Student: The target is a DUF86 domain-containing protein from Bacteroidota, and the binder is a nanobody. Residues are numbered sequentially along each chain.
Target sequence: MPPKEVLKYILDIESLIKELENVISLHAGDYTKFSSNFMAVRTVERDLEIIGEAVRKLKEIDPHLKISGYKQIIGLRNMIVHAYDSIDPTTLWRILLKDIPVLKEEIKEIKK
Starting binder, our first reference: EVQLVESGGGLVQAGGSLRLSCVASGITIEDDIMAWYRQPPGNERDWVATIALDRTWYADSVKGRFTVSRDNAKNTLYLQMNSLEPEDTATYYCWDFDGQIWGQGTLVTVSS

Here is the predicted structure of the unmutated complex.
Amino acid sequence: MPPKEVLKYILDIESLIKELENVISLHAGDYTKFSSNFMAVRTVERDLEIIGEAVRKLKEIDPHLKISGYKQIIGLRNMIVHAYDSIDPTTLWRILLKDIPVLKEEIKEIKK
Amino acid sequence: EVQLVESGGGLVQAGGSLRLSCVASGITIEDDIMAWYRQPPGNERDWVATIALDRTWYADSVKGRFTVSRDNAKNTLYLQMNSLEPEDTATYYCWDFDGQIWGQGTLVTVSS
């Protein structure tokens, strides 16, 4: 059982990943449909920002937690926070399809 | 020079099968998000299938009939098309999302 503080961020990340999976389901892996839907893009942008902050907090609490994609995830959060405009949807889609599935499995392991 | 070259299209009877190939040169596609799109005559380009690592997604119209796969040793993406219908008639395009590169297309004609 992870410490209560760690578990809080783990559960937040799990909830947000479920929301992201619903967005992917609605677009069925179709990037061109995703990128032309500004509401989907904004939702993903916001969810990835919150996930990135949660991952940053987890690494501060326990630097030994295995989150192999943390640099990419935190890096995206920093880009979102500092952007004048929306983040390039290609960057969001790449994180969604490549890094989020890995994070999901790693979070399961940490939760054990 | 980065190129994607599709092949394997042709004329086939309804109920038949074809396998399309997309050979990449100038890039390695092993870790890339790759997709197949198709453009029916006189219509817009429609999404068919996406592959990212070991995950695949399919348009509802092709689920159970089409399979996307890749052979990393040959740097080649495949689309296995079974139980073809006249509505599958289109020019099929390979897309490397990470490279933002389209192939030139291969024509598939399904006769009734």
Both the structures and the binding changes we discuss are computed, with a model judging predicted interfaces; nothing here is measured.

Student: Is this binder improved by D31M/I33T/R55D? The first two sit in CDR1, the third in CDR2.

Tutor: It appears not; predicted binding worsens by a large margin, so the reference stays. There, the binder's D31 makes a backbone hydrogen bond to the target's K98, I33 lies against L97 and K98, and R55 rests on P101. The variant has no reliable modelled placement, so its new contacts can't be read. Swapping greasy I33 for polar threonine probably suits L97 poorly, but the three replacements can't be separated.

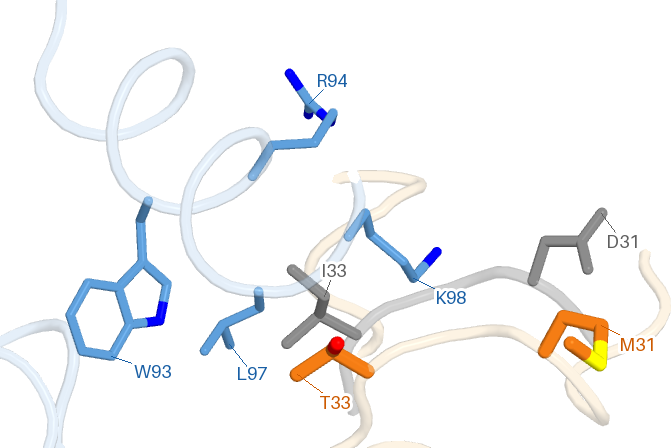
Close-up of D31M and I33T, with old side chains gray, new ones orange, and the target's W93, R94, L97 and K98 blue. Dashes in these pictures mark polar contacts in a single prediction; the text counts only contacts that most of the models share.

Student: What's the binding outcome of D32T/F97W/D98Y, one replacement in CDR1 and two in CDR3?

Tutor: A large predicted reduction; the reference is kept. The binder's F97 nestles among the target's Y31, T90, W93 and R94, while D98 forms salt bridges with R94 and K98. D32 only grazes K98. Tyrosine has no negative charge to offer those two basic residues, which may be part of the problem. The model finds no dependable pose, so the share owed to W97 or T32 stays unknown.

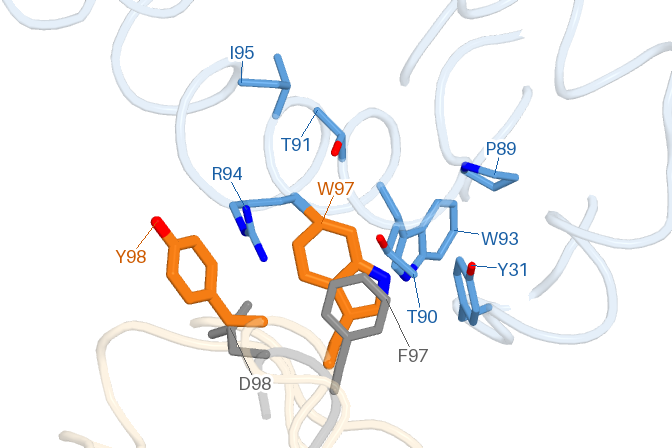
Close-up of F97W and D98Y beside the target's Y31, T90, W93 and R94.

Student: Had the designers chosen F97Y alone, would the binder have held onto the target more firmly? It adds just a hydroxyl to that CDR3 ring.

Tutor: No, far less firmly, by prediction, and F97 remains. This time a single replacement carries the whole loss. Phenylalanine packs against the target's Y31, T90, W93 and R94; with tyrosine the model can't place the binder confidently. A likely reason is that this snug, largely aromatic spot has no good place for an extra polar group.

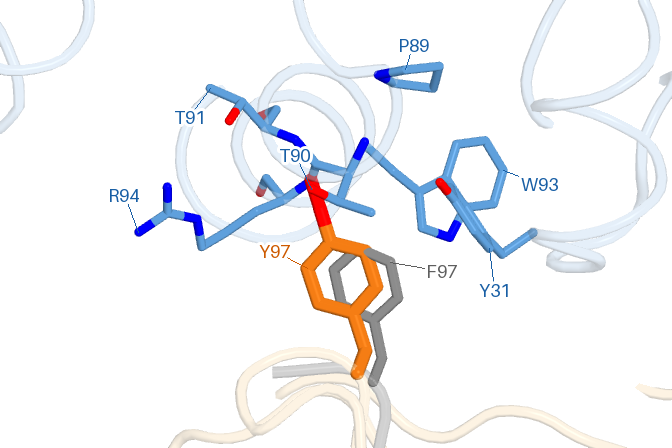
Close-up of F97Y with the target's Y31, T90, W93 and R94.

Student: Is this binder improved by D31L, which trades a charged CDR1 side chain for a greasy one?

Tutor: It appears not; predicted binding stays about the same, and the reference keeps D31. Residue 31 holds the target's K98 through its own backbone, and L31 keeps that hydrogen bond. That probably explains why the side chain matters so little here. Elsewhere, W57 loses contact with the target's I24 and F97 loses contact with R94, with no clear cost.

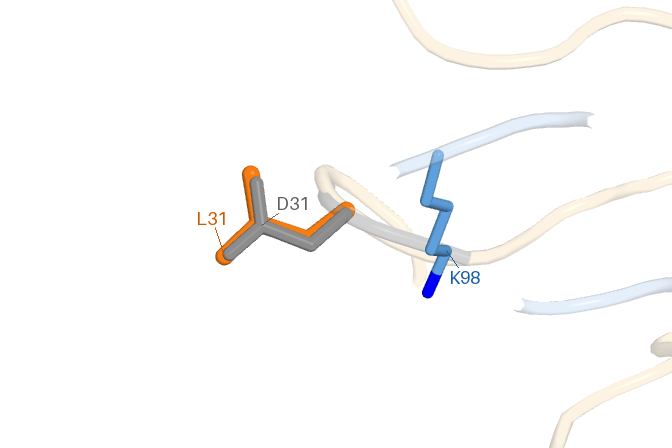
Close-up of D31L with the target's K98.

Student: What's the binding outcome of D32Q/T50L/A52I, with one replacement in CDR1 and two in CDR2?

Tutor: A large reduction, as modelled, and none of the three is carried forward. In the reference, T50's side chain hydrogen-bonds to the backbone of the target's G29, A52 touches L97, and D32 hardly meets K98. Leucine can't make T50's hydrogen bond, a plausible source of trouble. Still, the variant's pose is unreliable, and I52 or Q32 could share the blame.

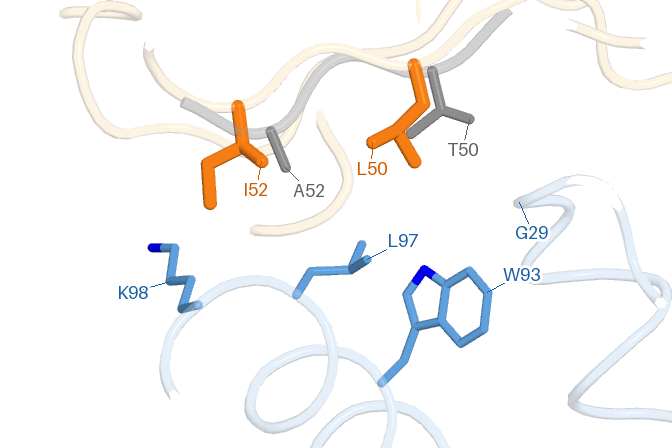
Close-up of T50L and A52I with the target's G29, W93, L97 and K98.

Student: Had the designers chosen D32E/I33W/R55L, would the binder have held onto the target more firmly? That puts a much bigger side chain at CDR1 position 33.

Tutor: No, much less firmly, according to the prediction; the reference is unchanged. I33 sits against the target's L97 and K98, and R55 in CDR2 lies on P101. Tryptophan may simply be too large for the space isoleucine fills. D32 makes little contact to begin with, so E32 is harder to judge, and without a trustworthy pose nothing isolates any of the three.

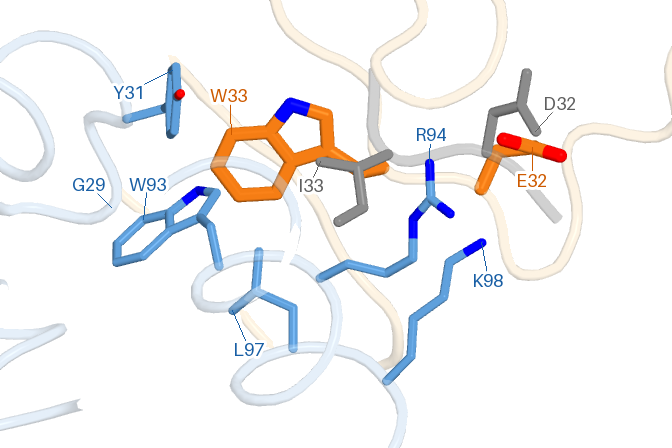
Close-up of D32E and I33W with the target's W93, R94, L97 and K98.

Student: Is this binder improved by D32N/R55S/D98P?

Tutor: It appears not; predicted binding worsens, plainly rather than drastically, and the reference stands. Here the new contacts can be read. P98 in CDR3 has no lasting contact, so the salt bridges to the target's R94 and K98 are gone, and proline has no charge to replace them. In CDR2, the shorter S55 scarcely reaches P101, and N32 in CDR1 finds no stable partner. The framework's Y37 also swaps its contacts with T32 for packing on D30, and W57 leaves G29.

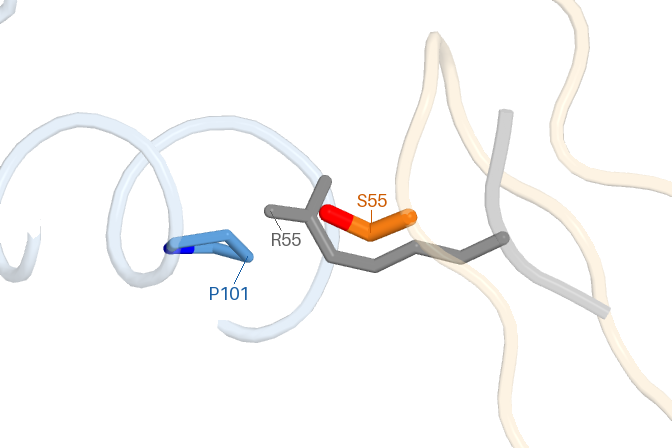
Close-up of R55S with the target's P101.

Student: What's the binding outcome of T50D/Y58F/D98E? At least E98 keeps the negative charge.

Tutor: A large predicted reduction, so the reference keeps T50, Y58 and D98. The charge survives at 98, but glutamate is longer than aspartate, and that may disturb a close pairing with the target's R94 and K98. T50D also puts a charge where a neutral side chain bonds to G29's backbone. Y58, at the edge of CDR2, only brushes A28. With no confident placement, the contacts don't settle which replacement hurts.

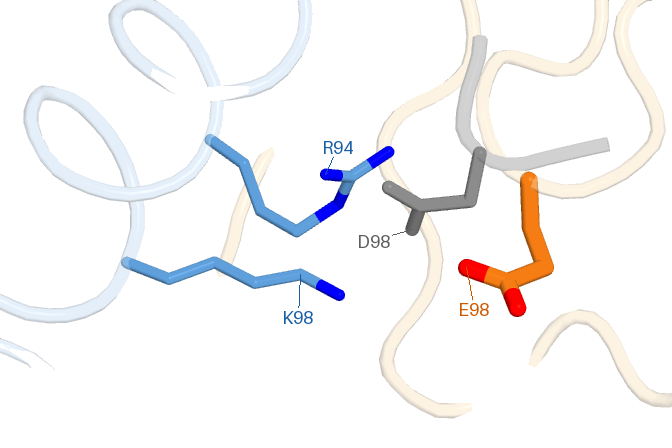
Close-up of D98E laid onto the earlier design's pose, with the target's R94 and K98.

Student: Had the designers chosen D31Y/D32Y/D98S, would the binder have held onto the target more firmly?

Tutor: No, far less firmly, the model predicts, and all three aspartates stay. Together these replacements strip three negative charges from a binder surface facing the target's basic K98. Of the three, D98 is the one with salt bridges, to R94 and K98, and neutral serine can't form them. That is the likeliest weakness, though the pose is too uncertain to confirm it.

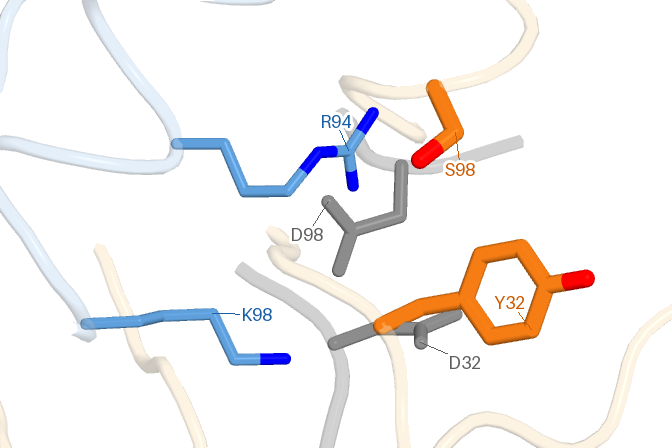
Close-up of D32Y and D98S with the target's R94 and K98.

Student: Is this binder improved by D31F/R55Y/F97L, spread over all three CDRs?

Tutor: It appears not; predicted binding drops sharply, and the reference holds. F97 gives up its aromatic ring for leucine, in a spot lined by the target's Y31, T90, W93 and R94. Losing ring-to-ring packing is a reasonable suspect. But R55 also leaves P101 and D31 becomes bulky, and no reliable pose exists to divide the loss among them.

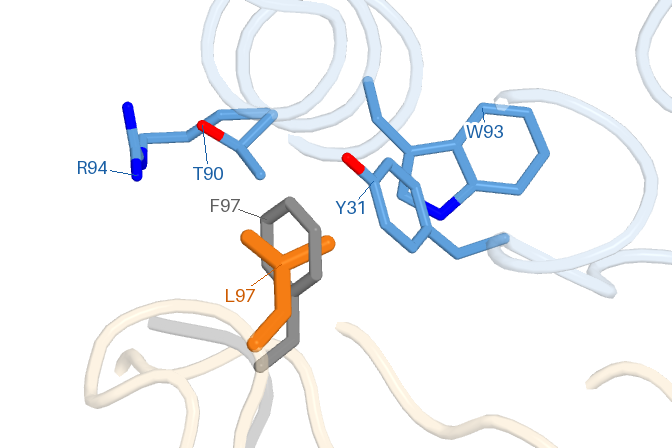
Close-up of F97L with the target's Y31, T90, W93 and R94.

Student: What's the binding outcome of T50N by itself, in CDR2?

Tutor: A predicted improvement, so N50 enters the reference. Its side chain keeps the hydrogen bond to the backbone of the target's G29, as a polar, uncharged residue can. Around it, I33 gains R94 and Y37 gains packing on D30, while Y37's hydrogen bond to T32, A52's contact with L97 and W57's with I24 disappear. That mixed exchange doesn't really explain the gain.

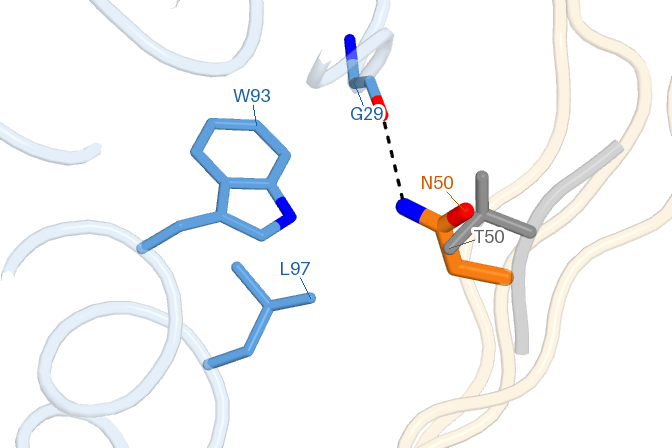
Close-up of T50N with the target's G29, W93 and L97.

Student: Had the designers chosen F97H on this new reference, would the binder have held onto the target more firmly?

Tutor: No, about as firmly as before, by prediction, so F97 stays. H97 still packs on the target's Y31, T90 and W93, and its side chain adds a hydrogen bond to T90's backbone. Against that, its contact with R94 goes, and D98 loses its salt bridge to K98. Histidine is both aromatic and polar, which probably lets it stand in for phenylalanine.

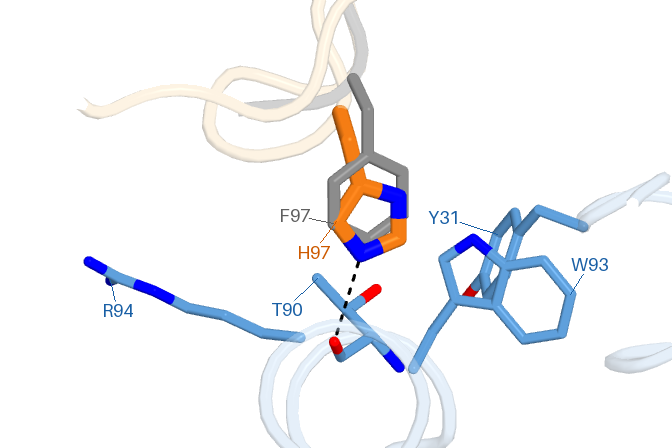
Close-up of F97H with the target's Y31, T90, W93 and R94.

Student: Is this binder improved by N50F/W57F/W95V? Two of those are in CDR2, and W95 is in CDR3.

Tutor: It appears not; predicted binding worsens greatly, and the reference keeps all three residues. N50 hydrogen-bonds to G29's backbone, W57 packs on L97, and W95 covers the target's Y31. Phenylalanine can't replace N50's hydrogen bond, and valine offers Y31 far less surface than tryptophan. Either could matter, but the variant has no dependable pose.

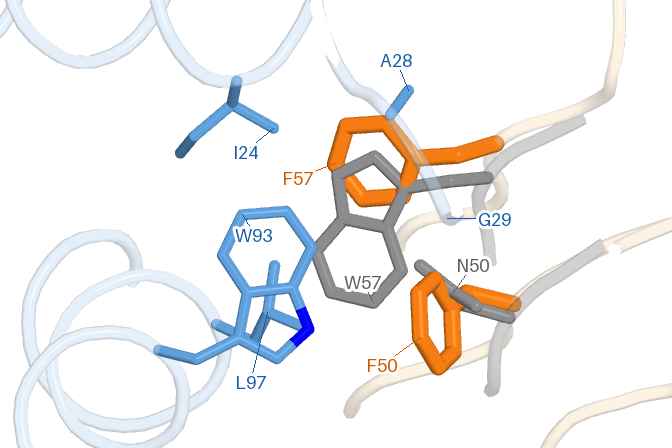
Close-up of N50F and W57F with the target's A28, G29, W93 and L97.

Student: What's the binding outcome of D31N/N50T/A52V? N50T puts the original threonine back.

Tutor: A predicted improvement, and N31, T50 and V52 all join the reference. N31 keeps the backbone hydrogen bond to the target's K98. T50 keeps its bond to G29's backbone and now packs on G29 too. V52, larger than alanine, reaches K98, perhaps filling space left open before. R55's side chain gains a hydrogen bond to L97's backbone, and W57 gains A28 and G29, while I33 loses R94 and Y37 loses D30. The credit belongs to the set.

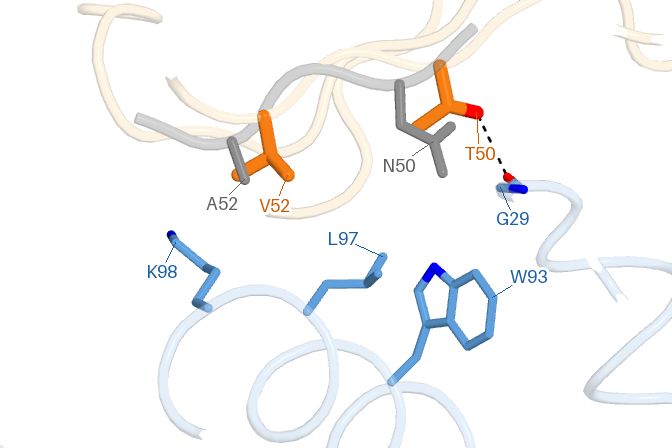
Close-up of N50T and A52V with the target's G29, W93, L97 and K98.

Student: Had the designers chosen D32W/I33V/D98L, would the binder have held onto the target more firmly?

Tutor: No, much less firmly, as predicted; the reference is untouched. Leucine at 98 can't form salt bridges with the target's R94 and K98, probably a serious loss. V33 is only slightly smaller than isoleucine and still greasy, while W32 brings bulk to a position with little contact. No reliable pose shows how much each contributes.

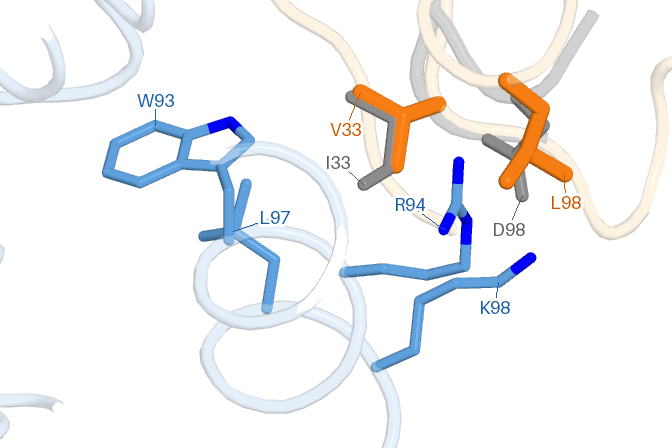
Close-up of I33V and D98L laid onto the earlier design's pose, with the target's W93, R94, L97 and K98.

Student: Is this binder improved by N31E/R55L/D98Q?

Tutor: It appears not; predicted binding falls heavily, and N31, R55 and D98 remain. Q98 is polar but uncharged, so it can't replace D98's salt bridges to the target's R94 and K98. L55 likewise can't supply the side-chain hydrogen bond R55 makes to L97's backbone. Both are sensible suspects, but the pose is unreliable and the replacements come together.

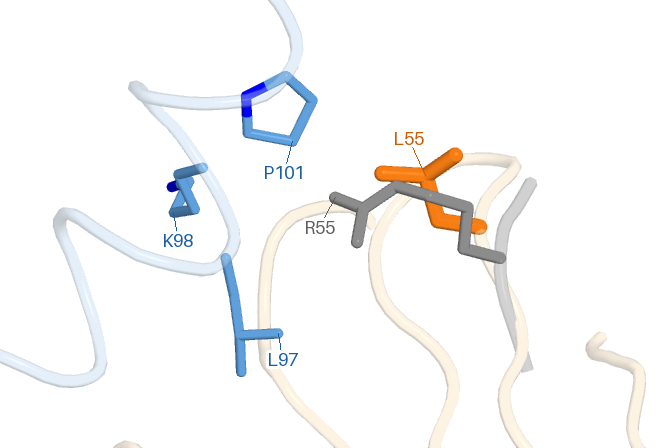
Close-up of R55L with the target's L97, K98 and P101.

Student: What's the binding outcome of N31S/V52Y/F97H? Histidine is back at 97, now with different neighbors.

Tutor: A predicted improvement, and S31, Y52 and H97 are carried forward. S31 preserves the backbone hydrogen bond to K98. Y52 packs on L97 as well as K98, plausibly because it is larger than valine. H97 keeps all of F97's packing partners and adds a side-chain hydrogen bond to T90's backbone. I33 regains R94 and Q100 reaches T90, though D98 loses its salt bridge to R94, keeping the one to K98. F97H alone made no difference earlier, but no variant isolates the source of this gain.

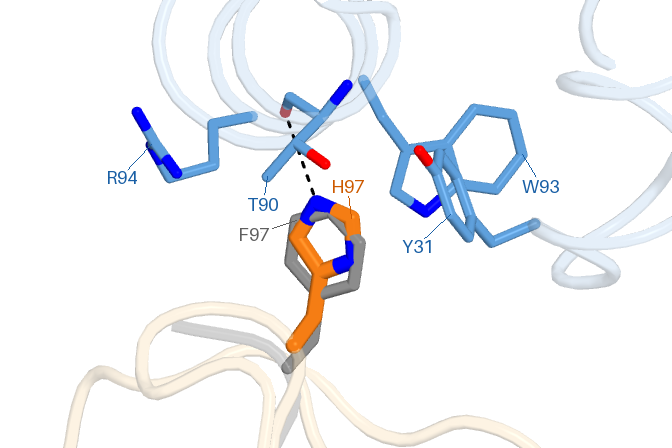
Close-up of F97H with the target's Y31, T90, W93 and R94.

Student: So which design is the overall best?

Tutor: This last one, predicted to bind far better than the start. It differs by D31S, A52Y and F97H, with T50 back to its original identity.
Final binder: EVQLVESGGGLVQAGGSLRLSCVASGITIESDIMAWYRQPPGNERDWVATIYLDRTWYADSVKGRFTVSRDNAKNTLYLQMNSLEPEDTATYYCWDHDGQIWGQGTLVTVSS

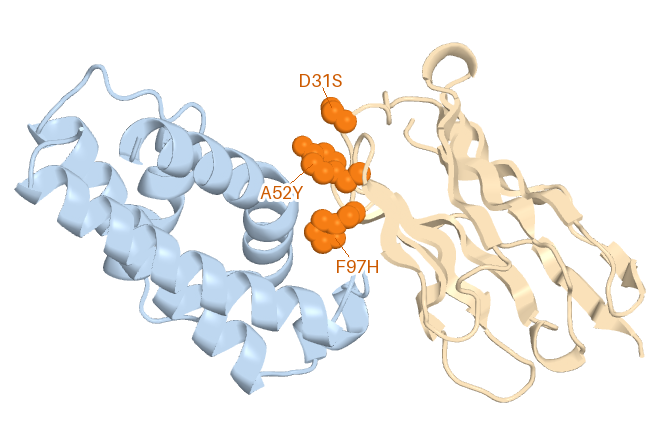
The whole final complex, target pale blue and binder pale orange, with the side chains that differ from the start as orange spheres.

Student: What does this target want from a binder?

Tutor: The predictions favor a compact aromatic at 97, set among the target's Y31, T90, W93 and R94. Phenylalanine and histidine serve; tyrosine alone fails badly, and tryptophan and leucine fail in combinations. They also favor aspartate at 98, facing R94 and K98: every set that replaces it loses, even with glutamate, though it is never tested alone.

At 50, a small, neutral side chain that can hydrogen-bond to G29's backbone looks best, as threonine or asparagine; sets with leucine, phenylalanine or aspartate fail. Position 52 seems to welcome more size over L97 and K98, since valine and tyrosine both arrive in improving sets, but isoleucine sits in a failing one. Position 31 works through its backbone, so its side chain is fairly free.

Keeping I33, R55, W57 and W95 is the cautious choice, because every set that changes them loses, though none is tested alone. The same holds for D32, despite its slight contact. Above all, the predictions advise against giving up the negative charge at 98 or crowding the pocket around 97.